# Minibinder design against acyl carrier protein

The target is an acyl carrier protein from Gammaproteobacteria, or possibly one domain of it.

Target sequence: MSNRGAMRMDTLALTRSILKTNLQLDEAAHFDRDVALLGALPEFNSLTITSILATIEDETGCEIHDDEISADIFESVGTLVDFIDEKLA

Starting 88-residue minibinder: MRRRRRLSPEERRERRRADRRLIVFEGIISYFWAQFLEGFLDKEEFRELIERQYREVGLSPGEAEAIIKFLRENGMEEAAEIFEKIIQ

Backbone model:
């Protein structure tokens, strides 16, 4: 039972918190992994994405370099969760 | 006055964030253009998505020109033409 559930159990919750804050939403519980972001939400633009990246850096303590930035990261909640998981590892 | 002022630390942070915002915008256009080429979007959907991005972000004329240059340099001529019509 060492699949590190504690290390990954809160990443979806963290991702929801980041989305809620940066999109100025009342709630974010509906953001499951399969929910589309870029293209589906009009608020998902370069300003918001830049702010989200800065928030990820603050929460993980990792610097995100410009060459890591790809729009693919923001395709869905799931792709964003996976990116944040990589930074927490 | 012909002096070139060195940026303060705060001004350098603001410029870095502005530069990153431009990189992200270029990435967004490239992503949606790839989606169009792959058949996941039609051309009008591409245009609407990019127009929304542009209207929400408030690019300077210089930033918009940098994006057009980026698109052309990377072989996305038709995407550049669409974006040019949006910014006019």
């Amino acid at each position: 039972m060492s699949n590190r559930g504690a290390m990954r159990m809160d990443t979806l919750a963290l991702t929801r918190s980041i989305l809620k804050t940066n999109l100025q939403l009342d709630e974010a519980a509906h953001f499951d992994r399969d929910v589309a972001l870029l293209g589906a939400l009009p608020e998902f633009n370069s300003l918001t994405i830049t702010s989200i990246l800065a928030t990820i850096e603050d929460e993980t303590g990792c610097e995100i370099h410009d060459d890591e930035i790809s729009a693919d990261i923001f395709e869905s909640v799931g792709t964003l969760v996976d990116f944040i998981d990589e930074k927490l590892a | 006055m012909r002096r070139r002022r060195r940026l303060s630390p705060e001004e350098r942070r603001e410029r870095r964030r502005a530069d990153r915002r431009l990189i992200v915008f270029e990435g967004i256009i490239s992503y949606f253009w790839a989606q169009f080429l792959e058949g996941f979007l039609d051309k009008e959907e591409f245009r609407e998505l990019i127009e929304r991005q542009y209207r929400e972000v408030g690019l300077s004329p210089g930033e918009a020109e940098a994006i057009i240059k980026f698109l052309r340099e990377n072989g996305m001529e038709e995407a550049a033409e669409i974006f040019e019509k949006i910014i006019q």

The site centres on a target helix bearing Ser46, Leu47, Ile49, Thr50 and Glu57. It is flanked by a loop running from Leu38 to Asn45 and by a stretch containing Ile64, Ile69 and the acidic Asp66 and Glu75. The starting binder meets this surface with its first two helices.

Nothing here is measured in the lab: both the structures and the effect of each mutant are computed predictions. Each mutant is made from the running best and compared with it. All changes are in the binder, and target residues are labelled as such below.

1. Arg21Lys and Glu56Gln increase predicted affinity over the starting design. On helix 2, Glu56 only grazes the target, whereas Gln56 hydrogen-bonds to the backbone of target Pro42 and to target Asn45, against which it also packs. An amide can donate hydrogen bonds that a carboxylate cannot, which may suit this loop. On helix 1, Lys21 keeps the contact with target Leu47 and adds target Ser46, while the unchanged Arg17 now reaches target Thr50. Either change could be responsible, and both are carried forward.

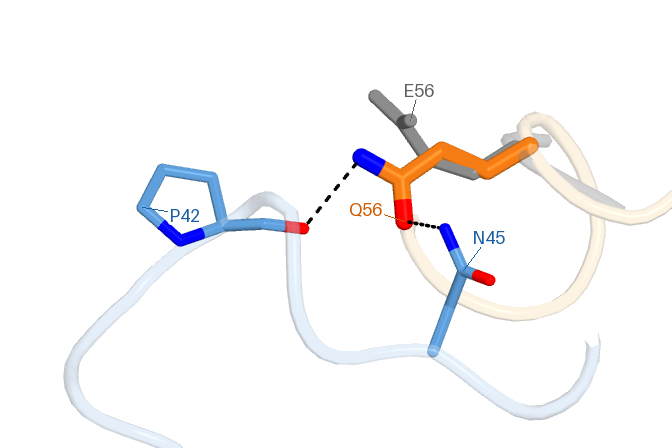
Glu56Gln beside target Pro42 and Asn45, with the old side chain in gray, the new one in orange and target residues in blue. Throughout, dashed lines are the polar contacts of just the one model drawn; a bond that most other predictions lack is treated as absent in the text.

2. With Arg16Val and Val57Ile, predicted affinity decreases. Position 16, on helix 1, has no lasting target contact in either form, and Ile57 on helix 2 lies against target Asn45 and Leu47 just as valine does. The contacts do not explain the loss, and the running best stays.

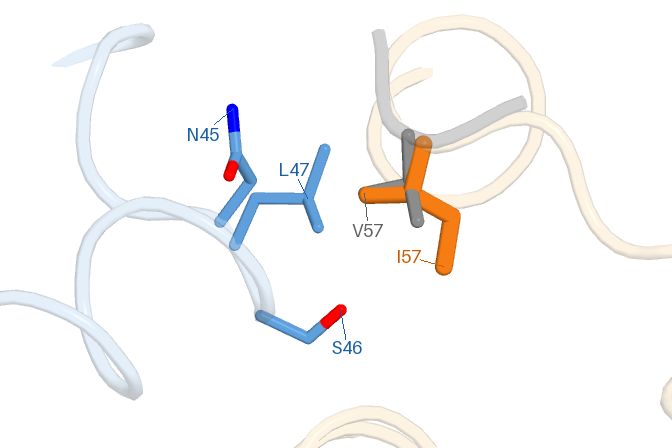
Val57Ile with target Asn45, Ser46 and Leu47.

3. Val24Gln and Leu49Met bring a large decrease in predicted affinity. The binder docks differently. Val24 rests on target Ser46 and Ile49, but Gln24 meets target Leu38, Ile49 and Phe74 and hydrogen-bonds to the backbone of target Ser70. Binder position 49, on helix 2, moves from the fringe of target Gly39 to target Asp66. A polar amide may be hard to bury where valine sits, though the methionine could also contribute. Neither change is kept.

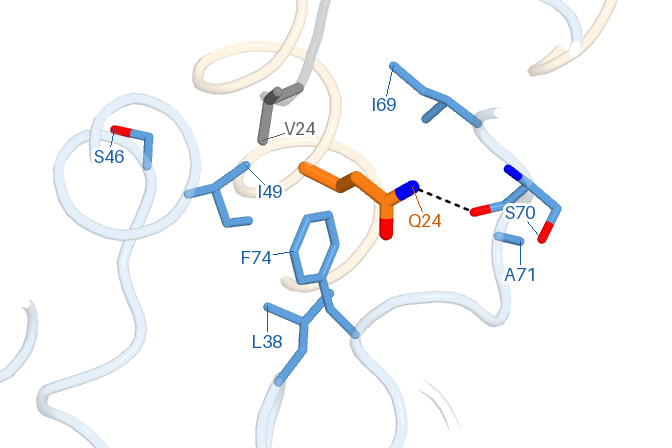
Val24Gln with target residues including Leu38, Ser46, Ile49, Ser70 and Phe74.

4. Predicted affinity decreases sharply for the mutant combining Val24Ile, Phe32Leu and Gln53Phe. Ile24 adds a contact with target Thr50, but Leu32 on helix 1 only brushes target Gly39, where the phenylalanine ring covers target Leu38 and Gly39. On helix 2, Phe53 lies against target Phe44 and Asn45 but cannot make glutamine's hydrogen bonds to the backbone of target Phe44 and Ser46. Arg20 also loses target Thr50, and Gln56 its bond to target Pro42. The losses along the loop plausibly outweigh the added packing, and the mutant is dropped.

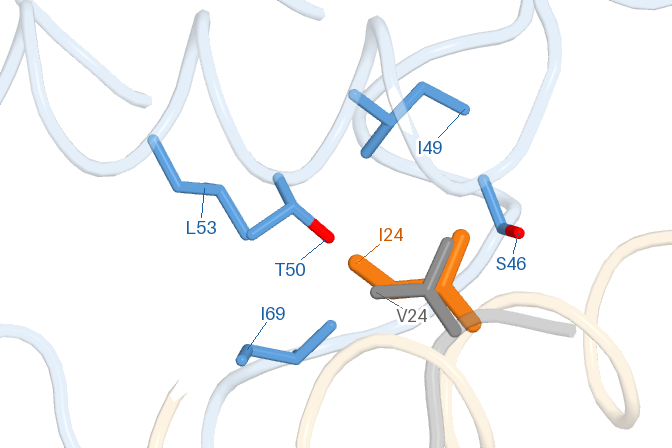
Val24Ile with target Ser46, Ile49, Thr50, Leu53 and Ile69.

5. Phe32Asn with Arg52Phe greatly decreases predicted affinity. The small, polar Asn32 gives up the ring's hold on target Leu38 and Gly39. On helix 2, Phe52 touches target Pro42 as arginine does, but Gln53 and Gln56 lose their backbone hydrogen bonds to target Ser46 and Pro42, respectively. Arg20 also leaves target Thr50. The missing ring at 32 is a likely contributor, though it is not tested alone. The running best is unchanged.

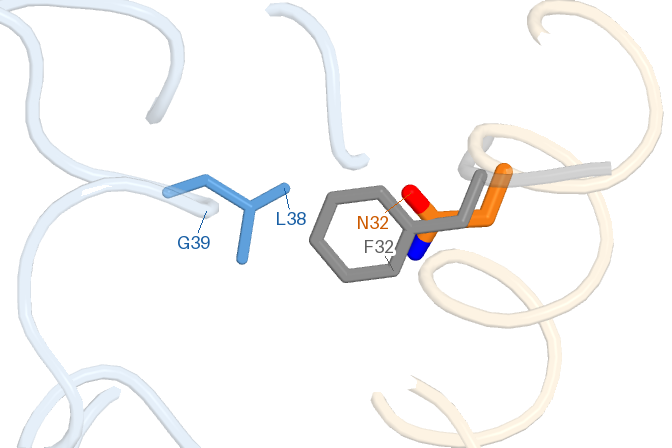
Phe32Asn with target Leu38 and Gly39.

6. Together, Arg17Ser, Phe32Val and Arg52Val produce a large decrease in predicted affinity. All three shorten a side chain at the interface. Ser17 no longer reaches target Thr50, Val32 loses target Leu38 and Gly39, and Val52 only skims target Pro42. Gln56 also stops packing against target Asn45. The shorter residues seem unable to span the gap to the target, and none is retained.

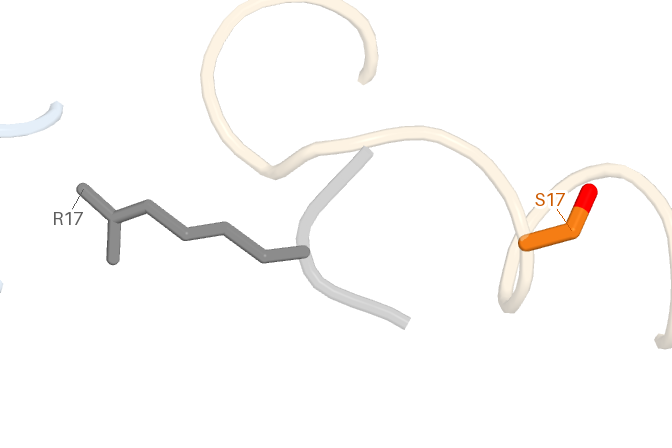
Arg17Ser, with the old binder laid onto the new pose and no target residue close enough to draw.

7. For Lys21Val, Val24Ile and Phe46Leu, predicted affinity increases. Val21 keeps target Ser46 and Leu47 and adds target Thr50. Ile24, one carbon larger than valine, keeps target Ser46 and Ile49 and extends to target Thr50 and Ile69. Binder position 46, on helix 2, makes no lasting target contact before or after. Fuller nonpolar packing around the central target helix is a reasonable explanation, although no change is isolated. Val24Ile also appears in mutant 4, which suggests that its companions cause the loss there. All three changes enter the running best.

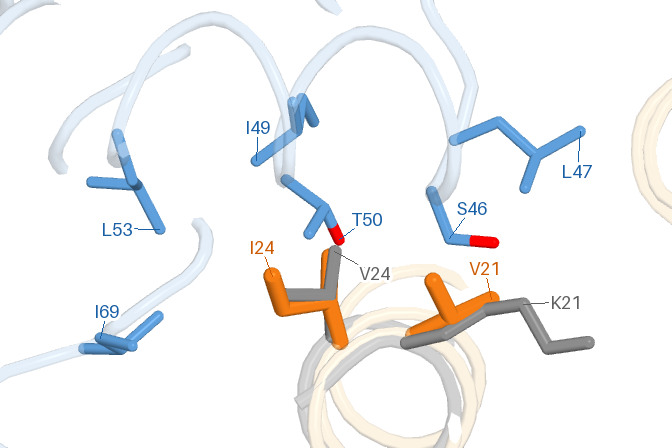
Val24Ile and Lys21Val with target Ser46, Leu47, Ile49, Thr50, Leu53 and Ile69.

8. Arg5Glu and Glu65Gln leave predicted affinity about the same. The first reverses a charge in a loop near the binder's N terminus, and the second removes one on helix 3. Neither position engages the target before or after, which fits the outcome. The changes are not carried forward.

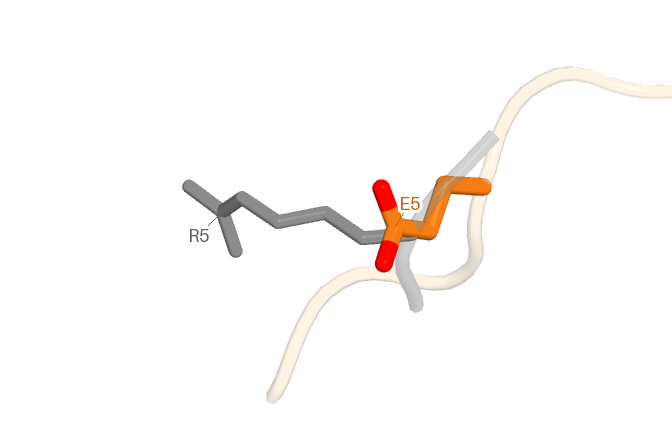
Arg5Glu, with no target residue close enough to draw.

9. Predicted affinity decreases with Val21Ile and Phe32Leu. Ile21 holds target Leu47 and Thr50 but loses target Ser46, and Leu32 makes no stable contact in place of those with target Leu38 and Gly39. As in mutant 4, leucine appears to be a poor substitute for the longer, flat ring, despite being hydrophobic. Both changes cost contacts, so either may matter, and both are discarded.

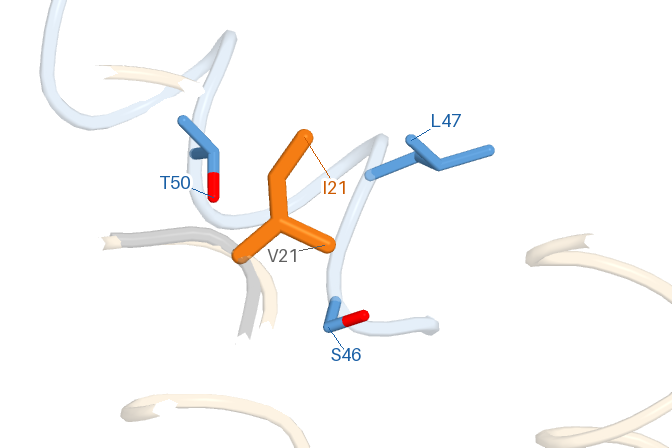
Val21Ile with target Ser46, Leu47 and Thr50.

10. The Phe25Tyr and Ala64Val mutant shows a decrease in predicted affinity. On helix 1, Tyr25 rests against target Ser46 as phenylalanine does, and its hydroxyl gains no hydrogen bond to the target. Nearby Val21 loses target Ser46. Binder position 64, on helix 3, has no lasting target contact in either form. The hydroxyl might disturb local packing, or valine might suit helix 3 less well than alanine, but the contacts do not settle this. The running best stands.

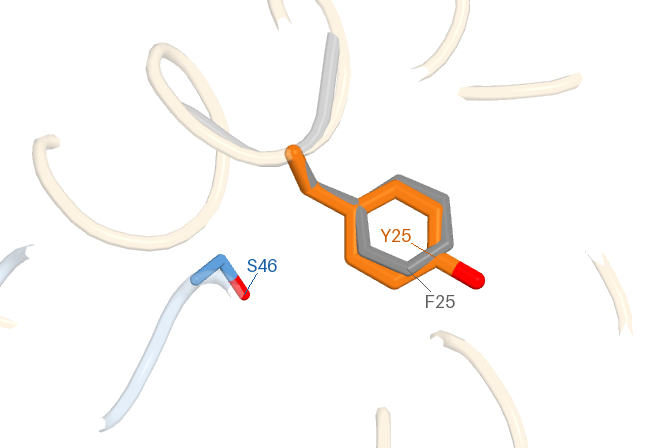
Phe25Tyr with target Ser46.

11. Combining Arg20Lys, Val21His and Ile28Leu decreases predicted affinity steeply. On helix 1, Arg20 forms salt bridges with target Glu57 and Asp66, hydrogen-bonds to the backbone of target Ile64 and lies against target Thr50 and Ile69. Lys20 loses target Asp66 and Thr50 from this set. His21 adds a hydrogen bond to target Ser46, and Leu28 keeps isoleucine's partners, target Leu38, Asn45, Ser46 and Ile49. Elsewhere, Ile24 trades target Ile69 for target Leu53, and Phe32 comes off the target loop. Lysine's single amine probably cannot span both acids as arginine's broad guanidinium group does, though the other changes may share the blame. None is kept.

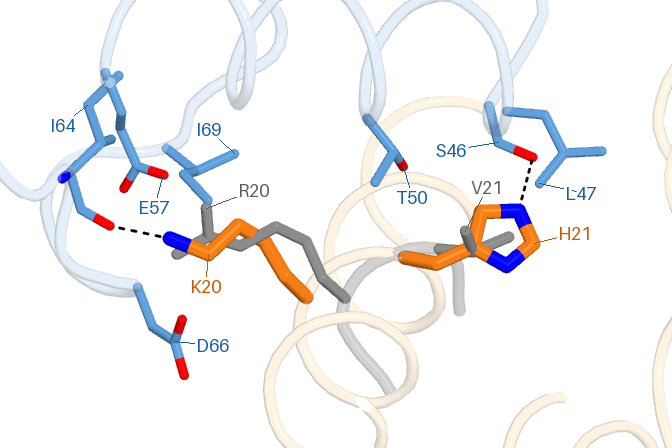
Arg20Lys and Val21His with target residues including Ser46, Thr50, Glu57, Ile64 and Asp66.

12. A large decrease in predicted affinity follows Val21Ala and Ile28Lys. The binder adopts another pose, in which Ala21 has none of valine's contacts with target Ser46, Leu47 and Thr50. Lys28 leaves the patch around target Leu38 and Ile49 and hydrogen-bonds to the backbone of target Asp66 and Ile69. Burying a charge in that partly nonpolar patch is probably costly, and the smaller alanine may loosen the fit further. The mutant is set aside.

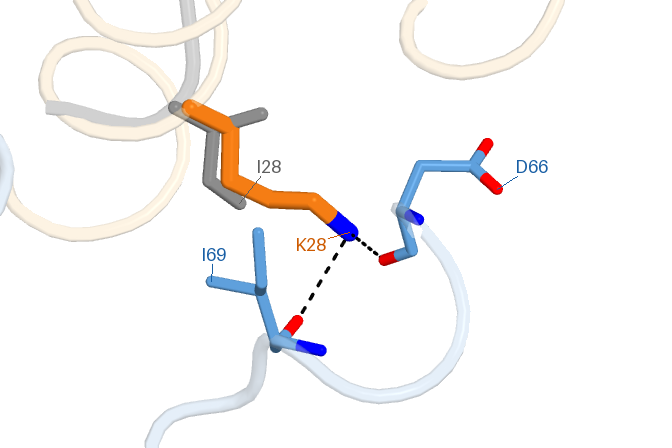
Ile28Lys with target Asp66 and Ile69, the old binder laid onto the new pose.

13. With Arg20Lys, Phe25His and Tyr31Glu, predicted affinity decreases greatly. Lys20 again pairs with only one acid, this time target Asp66, and His25 retains just a glancing contact with target Ser46 and Ile49. Further along helix 1, Tyr31 packs against target Leu38, Ala71 and Glu75 and hydrogen-bonds to that glutamate. Glu31 loses all of this, perhaps partly through repulsion between the acids. Phe32 and Arg52 also part from the target loop. The losses are too widespread to assign to one change, and the running best stays.

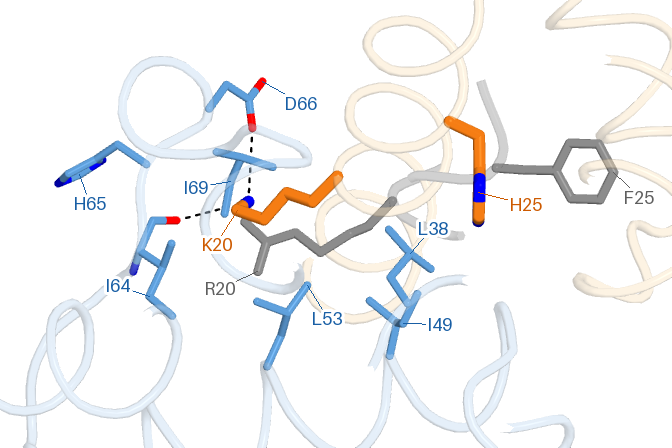
Arg20Lys and Phe25His with target residues including Ile49, Leu53, Ile64, His65, Asp66 and Ile69.

14. Predicted affinity is essentially unchanged by Arg15Val and Ile29Leu. Both sit on helix 1, but neither the old nor the new side chains hold a contact with the target. Even this contact-rich helix seems to have tolerant positions. Neither change is adopted.

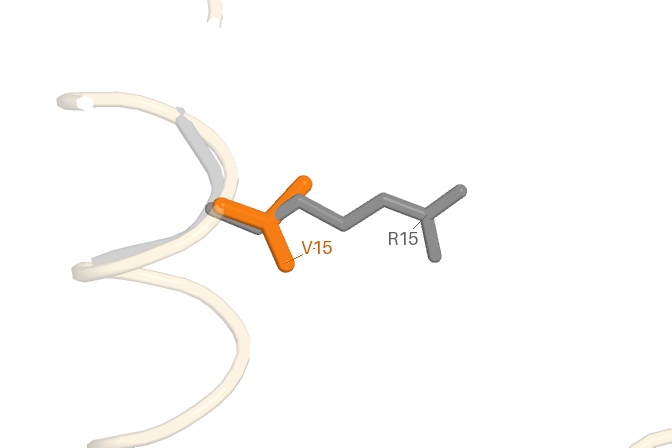
Arg15Val, with no target residue near enough to show.

15. Val21Glu, Arg52Asn and Gln56Asn decrease predicted affinity. Glu21 loses target Ser46 and places a charge against target Leu47 and Thr50. Asn52 gains a backbone hydrogen bond to target Pro42, but Asn56, one carbon shorter than glutamine, loses its bonds to target Pro42 and Asn45. Arg20 also leaves target Thr50, and Tyr31 loses its hydrogen bond to target Glu75. The new bond apparently does not make up for these losses, and the mutant is not kept.

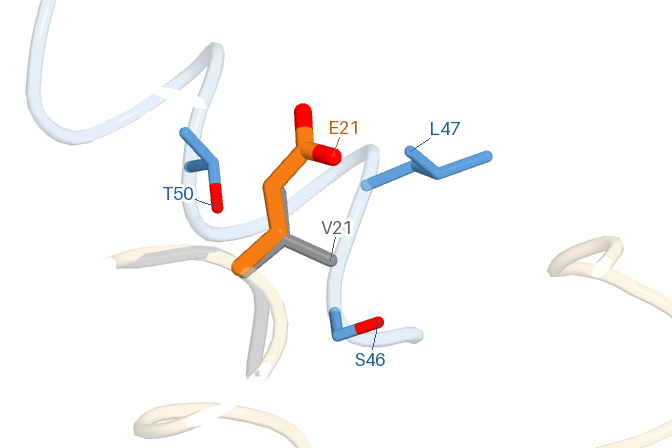
Val21Glu with target Ser46, Leu47 and Thr50.

16. Ile24Gln paired with Gln56Val gives a sharp decrease in predicted affinity. The binder sits differently, with Gln24 leaving the central target helix for target Leu38, Ala71 and Phe74 and hydrogen-bonding to the backbone of target Ser70 and Ala71. Val56 cannot make glutamine's bonds to target Pro42 and Asn45 and lies against target Ala71 instead. The resemblance to mutant 3 suggests that glutamine at 24 disfavors the original pose, although it has a companion change each time. Both changes are dropped.

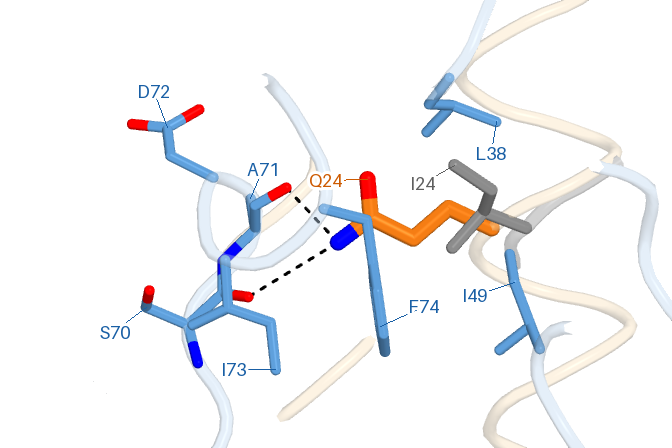
Ile24Gln with target residues including Leu38, Ile49, Ser70, Ala71 and Phe74, the old binder laid onto the new pose.

The best design overall is mutant 7, which differs from the start by Arg21Val, Val24Ile, Phe46Leu and Glu56Gln. Its predicted affinity is far higher than that of the starting design, and its interface is modelled with confidence.

Final sequence: MRRRRRLSPEERRERRRADRVLIIFEGIISYFWAQFLEGFLDKEELRELIERQYRQVGLSPGEAEAIIKFLRENGMEEAAEIFEKIIQ

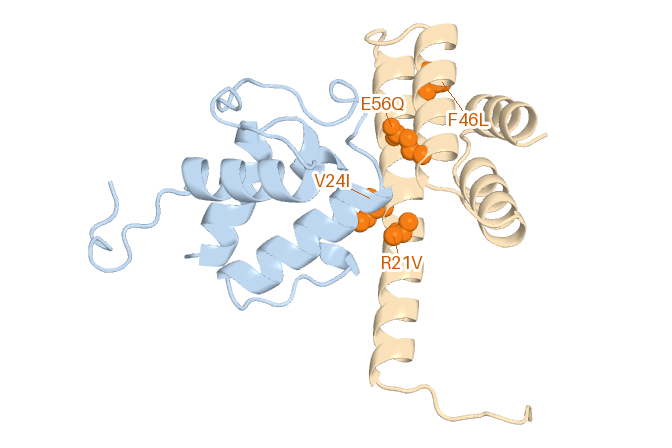
The final complex, with the target in pale blue, the binder in pale orange and side chains that differ from the start as orange spheres.

Because every mutant combines changes, preferences at single positions are inferences. Against the central target helix, the predictions favor a nonpolar face on binder helix 1, made of Val21, Ile24, Phe25 and Ile28. At one end of this face they favor Arg20, which reaches both target Glu57 and Asp66. At the other they favor aromatic rings, with Tyr31 bonding to target Glu75 and Phe32 covering target Leu38 and Gly39. On helix 2 they favor amides long enough to hydrogen-bond to the target loop from Pro42 to Asn45, as Gln53 and Gln56 do.

The predictions argue against glutamine at binder position 24, lysine at 20 or 28, an acid at 31, smaller side chains at 32, and replacements that remove the hydrogen bonds at 53 or 56.